The target is an HNH nuclease domain-containing protein from Paracoccaceae.

Target sequence: MLTQKRLREVLHYDPETGIFTWTKGARRGKLAGTVHDDRGYLKVSIDNRRYPLHRLAWLWMTGFHPLFTIEHKNGDHGDNRWTNLRIGVGSVKRTHSAPYPEPTQYRWVYQVGDGFEAVIQVASEMLNIGRFATAEEARDAISQAMQSALAKRRERASSLG

Starting minibinder sequence: MLSKEDRKVNLLFGAFFILAYEFIQENNNGKPFSDPEFRKLIIDALSEELNLSKETVQEYFDLKREEEEKQ

Every structure and every judgment about binding here comes from computation, not from experiment.

The first variant makes two substitutions in the binder's first helix, F13L and L19V. In the starting design, F13 rests against target R153, and L19 against target R107 and W108. The prediction is essentially unchanged, so the starting sequence remains the working design. L13 keeps R153 and adds target A149, while V19 retains both partners of the leucine. Smaller hydrophobic side chains appear able to cover much the same surface.

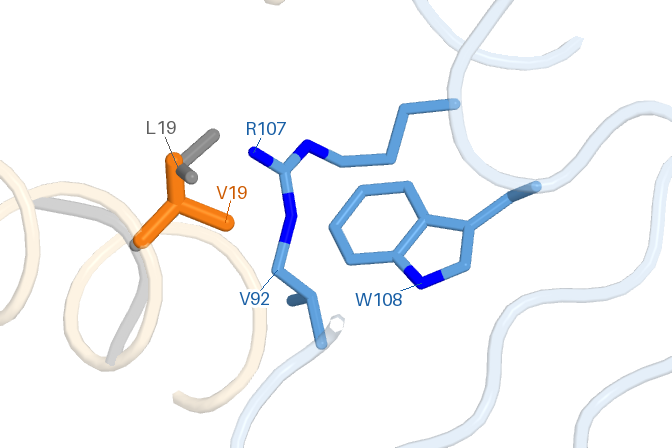
Binder substitution L19V beside target V92, R107 and W108, with the old side chain in gray, the new one in orange and target residues in blue. Dashes in these pictures mark polar contacts in a single prediction; the discussion ignores those that don't recur across predictions.

Y60M, in the binder's third helix, replaces a tyrosine that lies against target M146 and L150 and hydrogen-bonds to the M146 backbone. The variant comes out level in the prediction and is set aside. Methionine loses the hydrogen bond but touches both residues, and binder F16 now reaches M146, which suggests that nonpolar contact can stand in for the hydroxyl.

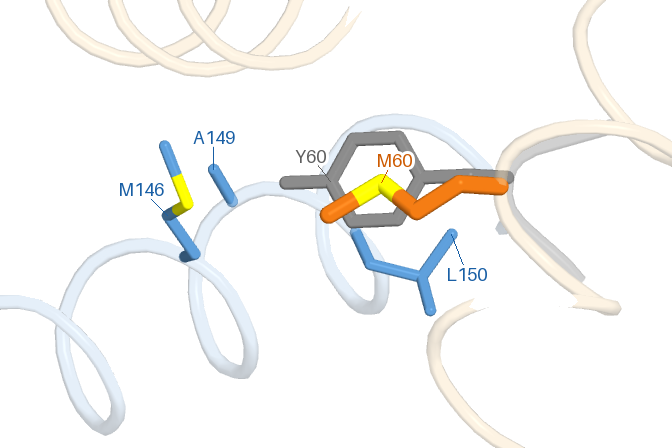
Binder substitution Y60M with target M146, A149 and L150.

On the same helix, T56I alters a threonine that only grazes target Q147 and L150. The modelled interface neither improves nor deteriorates, and threonine stays. Isoleucine makes fuller contact with both residues, but binder D6 slips away from target R156, so any local benefit may be small or offset.

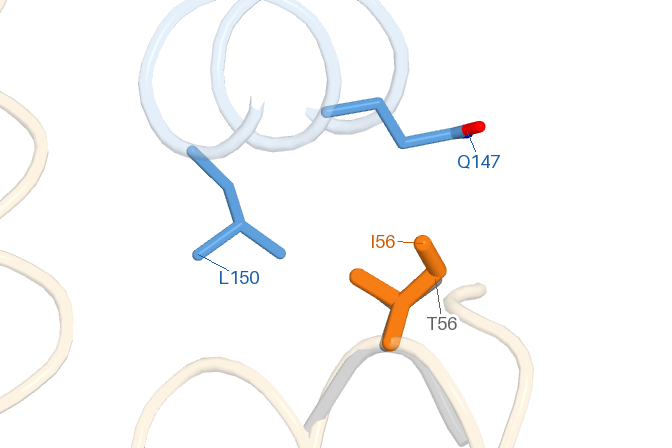
Binder substitution T56I with target Q147 and L150.

The next variant pairs T56I with V9D, which puts a carboxylate where a first-helix valine meets target A149, K152 and R153. Predicted binding stays about the same, and neither substitution is kept. I56 behaves as before. D9 holds A149 and forms a salt bridge with K152, but gives up the valine's packing against the two long basic side chains. The charge pair plausibly just repays that loss.

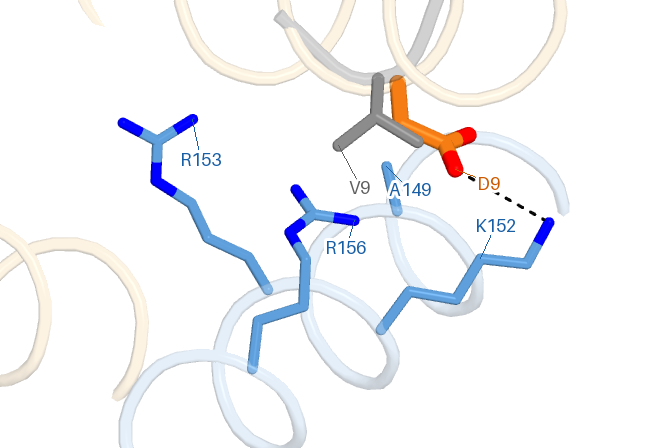
Binder substitution V9D with target A149, K152, R153 and R156.

I18M and E68Q arrive together. Binder I18, in the first helix, contacts target F68 and V122; E68, late in the third, lies against target M1, F64 and H65 and hydrogen-bonds to the H65 backbone. The modelled interface improves, and both substitutions enter the working design. M18 keeps F68 and, in this model, reaches target V89 in place of V122. Q68 preserves the glutamate's contacts. A flexible methionine may fit the hydrophobic surface better, and a neutral amide may cost less to bury beside F64, but no variant separates the two effects.

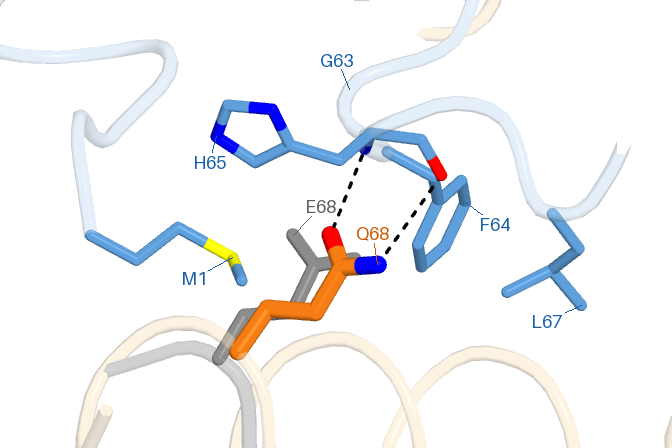
Binder substitution E68Q with target M1, G63, F64, H65 and L67.

L11I shifts the branch point of a first-helix side chain that touches target E125. It is predicted to make little difference and is not adopted. Isoleucine keeps E125 and adds target L127, a residue that the binder's K8 and L12 already met in the starting design, so there may be little left to gain.

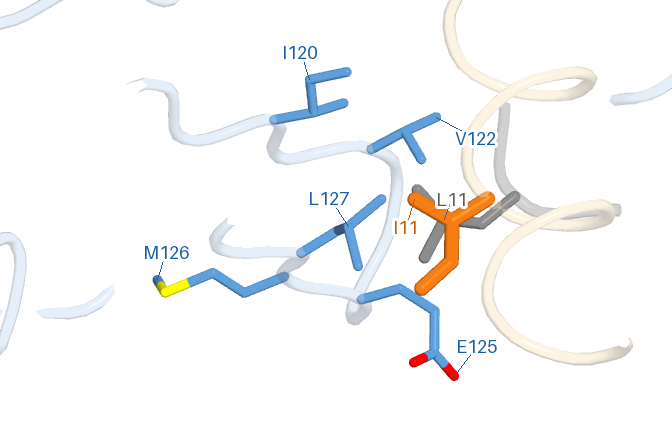
Binder substitution L11I with target I120, V122, E125, M126 and L127.

L11V changes that position again, now alongside L12M, whose original leucine sits among target L127, A145 and A149. The pair ties with the working design, which is retained. V11 touches target E125 and L127. M12 leaves L127, keeps both alanines and extends to target I120, I129 and M146. Its wider reach brings no evident advantage, perhaps because ordering a flexible side chain has a cost.

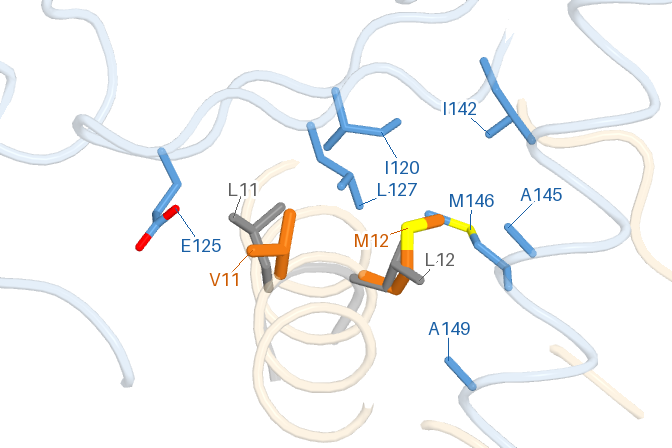
Binder substitutions L12M and L11V among target I120, E125, L127, A145, M146 and A149.

K64S and E66R both change charges on the third helix. Binder K64 leans on target F64 and L67 while lying near the similarly charged R153, and E66 forms a salt bridge with target R154. The prediction hardly moves, and the original residues stay. S64 only brushes F64, and R66 finds no lasting partner. Relief of repulsion may balance the lost contacts, or both positions may simply contribute little.

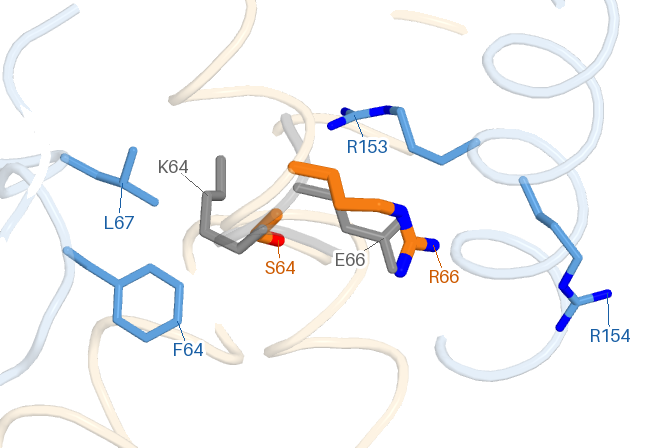
Binder substitutions K64S and E66R with target F64, L67, R153 and R154.

Toward the end of the first helix, Q25K replaces a glutamine that touches target R86 and hydrogen-bonds to the backbone of target L85. Binding is predicted to be much the same, so glutamine remains. Lysine keeps the L85 bond, adds one to the backbone of target W82, and trades R86 for the rings of target W58 and W82. Glutamine made these same contacts in the starting model, which suggests that either long hydrogen-bond donor can fill the role.

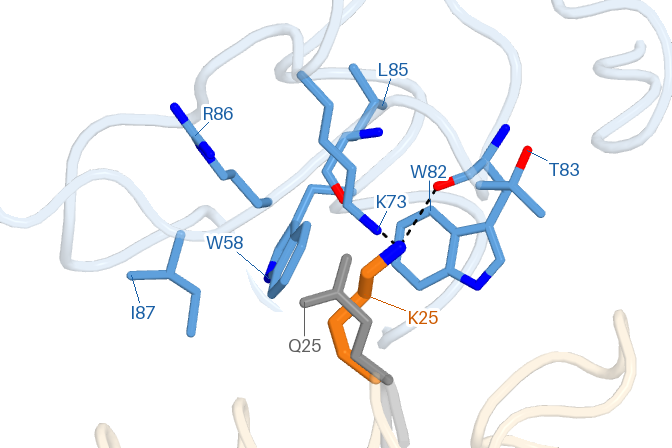
Binder substitution Q25K with target W58, W82, L85 and R86.

Y60L puts leucine in place of the binder tyrosine that contacts target M146 and L150 and bonds to the M146 backbone. This variant comes out neither ahead nor behind and is dropped. L60 retains only L150. Since both leucine and methionine are tolerated, neither the ring nor its hydrogen bond seems essential.

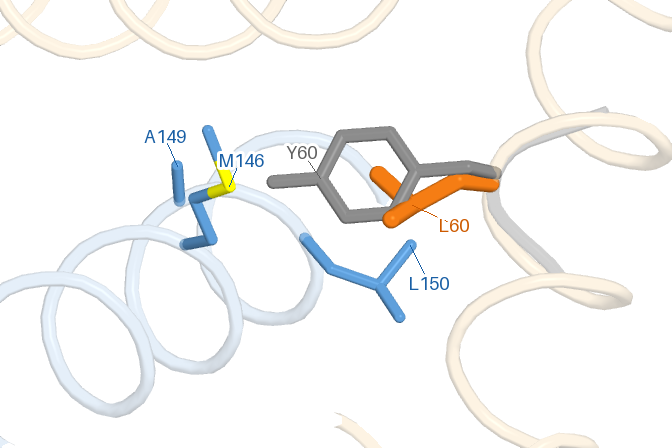
Binder substitution Y60L with target M146, A149 and L150.

E5D shortens a first-helix glutamate that rests on target K152 and pairs with its charge. Accompanying it, L52H changes a loop leucine lying against target S143, M146 and Q147. The modelled interface holds steady, and neither is carried forward. D5 preserves the salt bridge, while H52 hydrogen-bonds to S143 and Q147 but loses M146. Binder L50 and Y60 also shed hydrophobic contacts, so the polar gains probably do no more than replace lost packing.

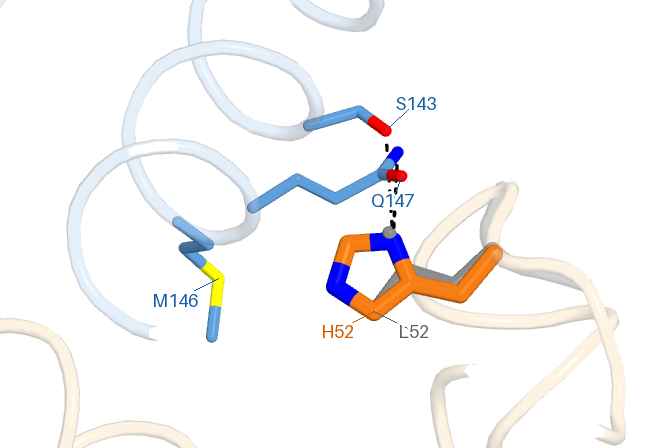
Binder substitution L52H with target S143, M146 and Q147.

Another variant combines G14L with Q71F. Binder G14, in the first helix, scarcely reaches target F68 and V122; the C-terminal Q71 touches target M1 and shares a backbone hydrogen bond with it. No clear change in binding is predicted, and the working design stands. L14 settles against target L67 and F68, whereas F71 keeps only the backbone bond. A gain at one site could be masking a loss at the other.

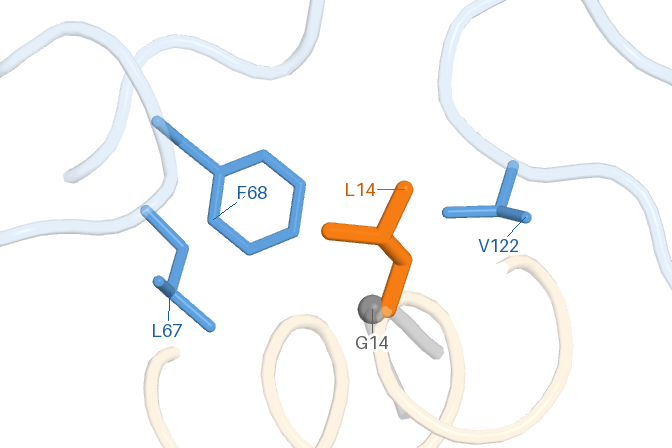
Binder substitution G14L with target L67, F68 and V122.

F13I removes the first-helix ring that now spans target L150 and R153. The result is on a par with the working design, and phenylalanine is kept. Isoleucine contacts only R153, while binder L63 picks up L150. Together with the earlier leucine variant, this suggests that position 13 accepts hydrophobic side chains of several shapes.

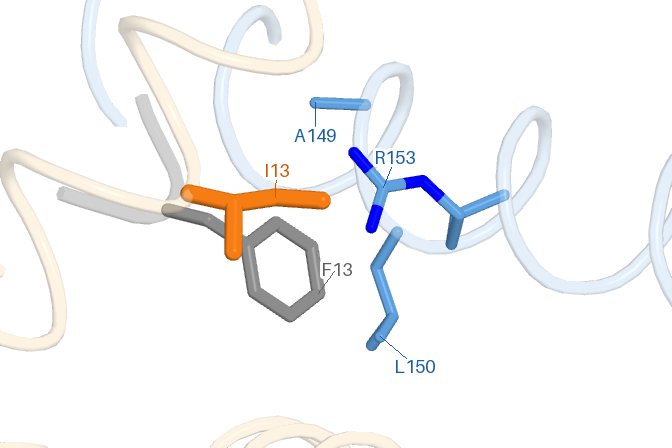
Binder substitution F13I with target A149, L150 and R153.

F33L lies in the loop after the binder's first helix, where phenylalanine contacts target T62 and F64 and its backbone hydrogen-bonds to that of target M61. The substitution is predicted to strengthen binding and joins I18M and E68Q in the working design. Leucine preserves the backbone bond and the T62 contact, loses F64 and gains no new partner. The contacts do not explain the improvement, although a smaller side chain might let the loop sit with less strain.

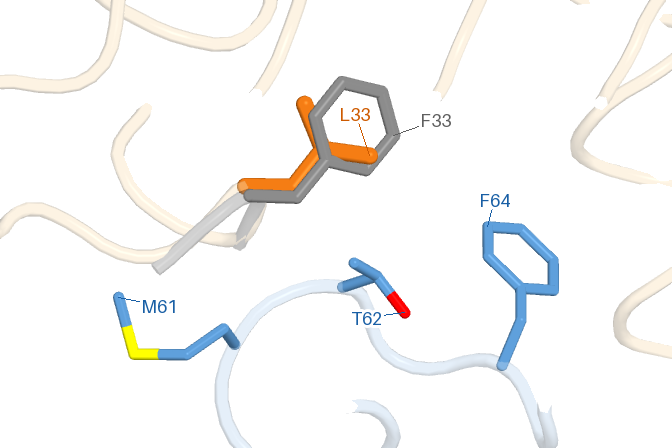
Binder substitution F33L with target M61, T62 and F64.

Y21Q is then combined with Y60L. Binder Y21, in the first helix, nestles among target W58, F68 and I87, and Y60 still engages target M146 and L150. The modelled interface deteriorates, so both tyrosines stay. Q21 retains only W58 and L60 only L150; elsewhere, the salt bridge from binder E66 to target R154 disappears. Because Y60L alone was tolerated in the previous working design, Y21Q is the likelier cause, though a joint effect is possible. A polar amide is probably a poor replacement for a broad ring in this hydrophobic cluster.

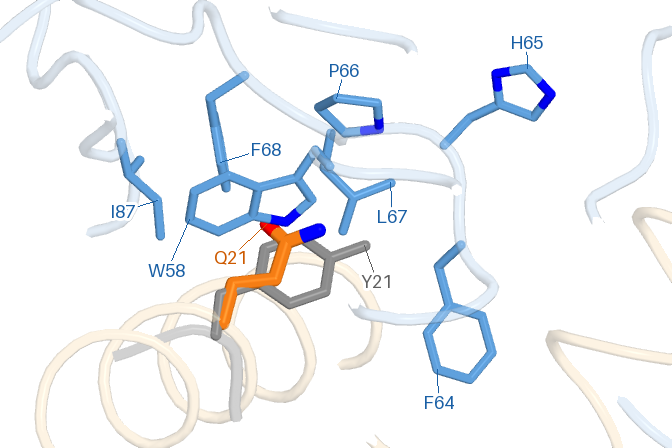
Binder substitution Y21Q with target W58, F64, F68 and I87.

K8Y exchanges a first-helix lysine that lies along target L127 for an aromatic residue. Predicted binding is little affected, and lysine is retained. Tyrosine meets the same leucine and nothing more, so the lysine's hydrocarbon stem seems to supply what this spot needs.

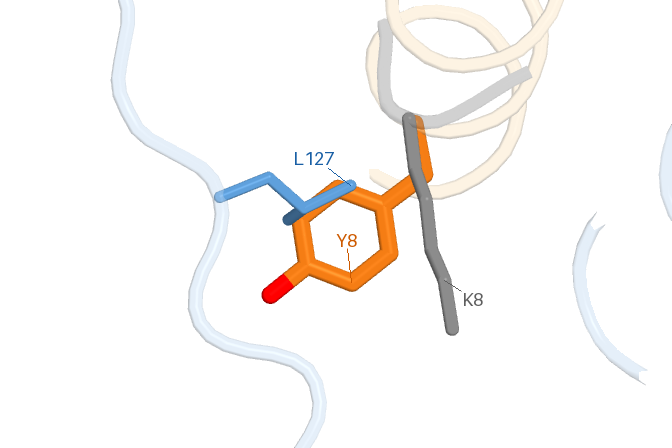
Binder substitution K8Y with target L127.

V9T appears next with Q25K. Binder V9 contacts target A149, K152 and R153, while Q25 now touches target W58 and R86 and bonds to the L85 backbone. The variant draws level in the prediction and is not taken up. T9 keeps A149 and R153 but loses K152, and K25 repeats its earlier arrangement with target W58, W82 and L85. Threonine resembles valine in shape, which may be why its hydroxyl is tolerated.

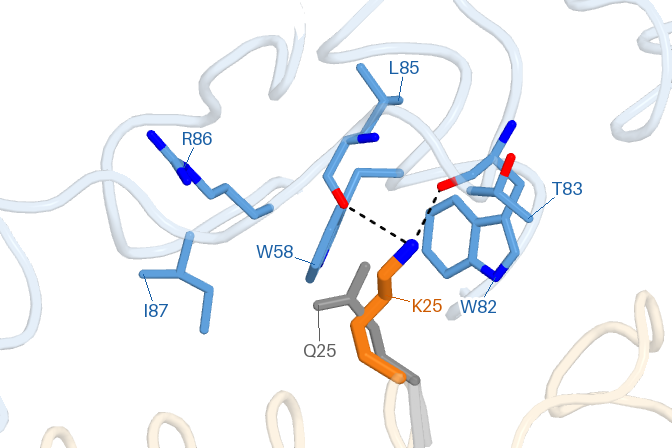
Binder substitution Q25K with target W58, W82, T83, L85, R86 and I87.

D62E lengthens a third-helix aspartate that has no persistent contact with the target. The modelled interface is about as good as before, and aspartate stays. Glutamate just reaches target R154 without forming a salt bridge, so the opposite charges are probably too loosely associated to matter.

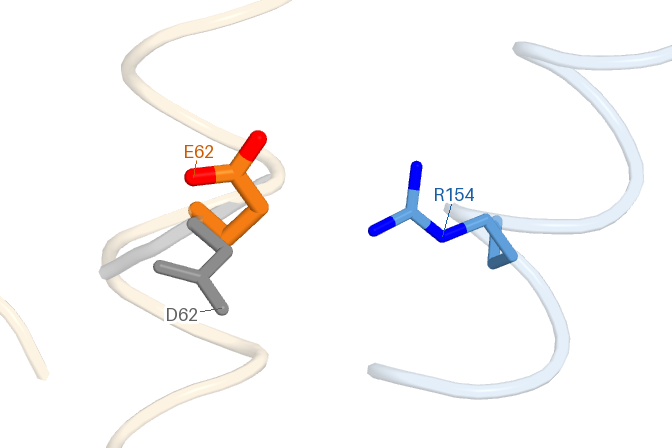
Binder substitution D62E with target R154.

S34Q and N51H alter two binder loops. S34 makes only glancing contact with target R8, while N51 rests against target R139, hydrogen-bonds to D140 and bonds through its own backbone to S143. The pair is predicted neither to improve nor to impair binding and is left out. Q34 gains hydrogen bonds to target Q4 and R8; H51 keeps R139 and S143 but loses D140. These changes may cancel, and surface hydrogen bonds often yield little because they replace bonds to water.

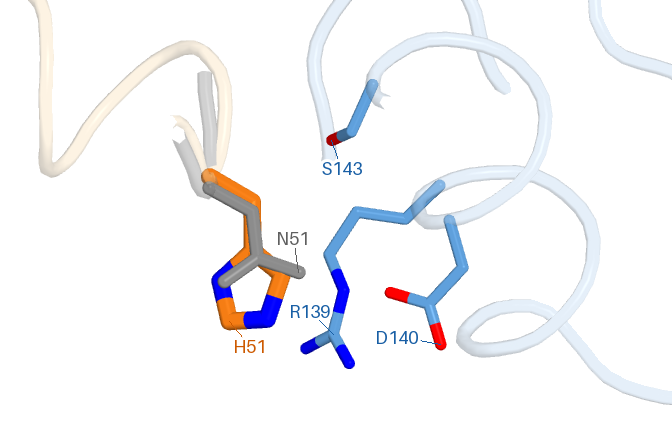
Binder substitution N51H with target R139, D140 and S143.

The best design overall carries I18M, F33L and E68Q. It comes out ahead of the starting design in the prediction, and its interface is modelled with confidence.

Final sequence: MLSKEDRKVNLLFGAFFMLAYEFIQENNNGKPLSDPEFRKLIIDALSEELNLSKETVQEYFDLKREEQEKQ

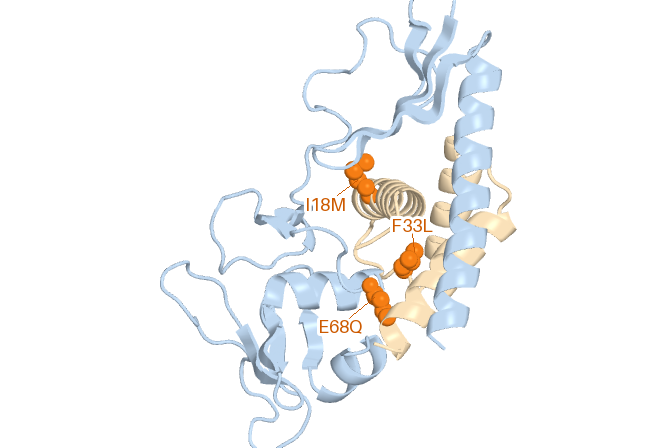
The final complex, with the target in pale blue, the binder in pale orange and the side chains changed by I18M, F33L and E68Q as orange spheres.

The predictions favor a binder whose first helix presents a long, mostly hydrophobic face. Binder V9, L12 and F13 cover the target helix running through A145, A149 and R153, while M18 and Y21 meet target F68 and nearby nonpolar residues. Position 21 appears to need a large, ring-like side chain against target W58, F68 and I87, and a polar amide there is best avoided. Positions 11, 12, 13 and 19, like position 60 on the third helix, accept more than one hydrophobic shape, and position 25 takes glutamine or lysine as a donor to the target backbone.

Around target M61 to H65, the predictions prefer leucine to phenylalanine at binder position 33, with its backbone hydrogen bond intact. They also favor neutral glutamine at 68 together with methionine at 18. Binder E49, E59, E66 and E67 complement target R107, R153 and R154, but variants that add salt bridges, hydrogen bonds or bulk elsewhere bring no clear predicted gain. The favored substitutions are conservative ones that adjust size, flexibility or charge beside the target's hydrophobic residues while preserving the hydrogen bonds to its backbone.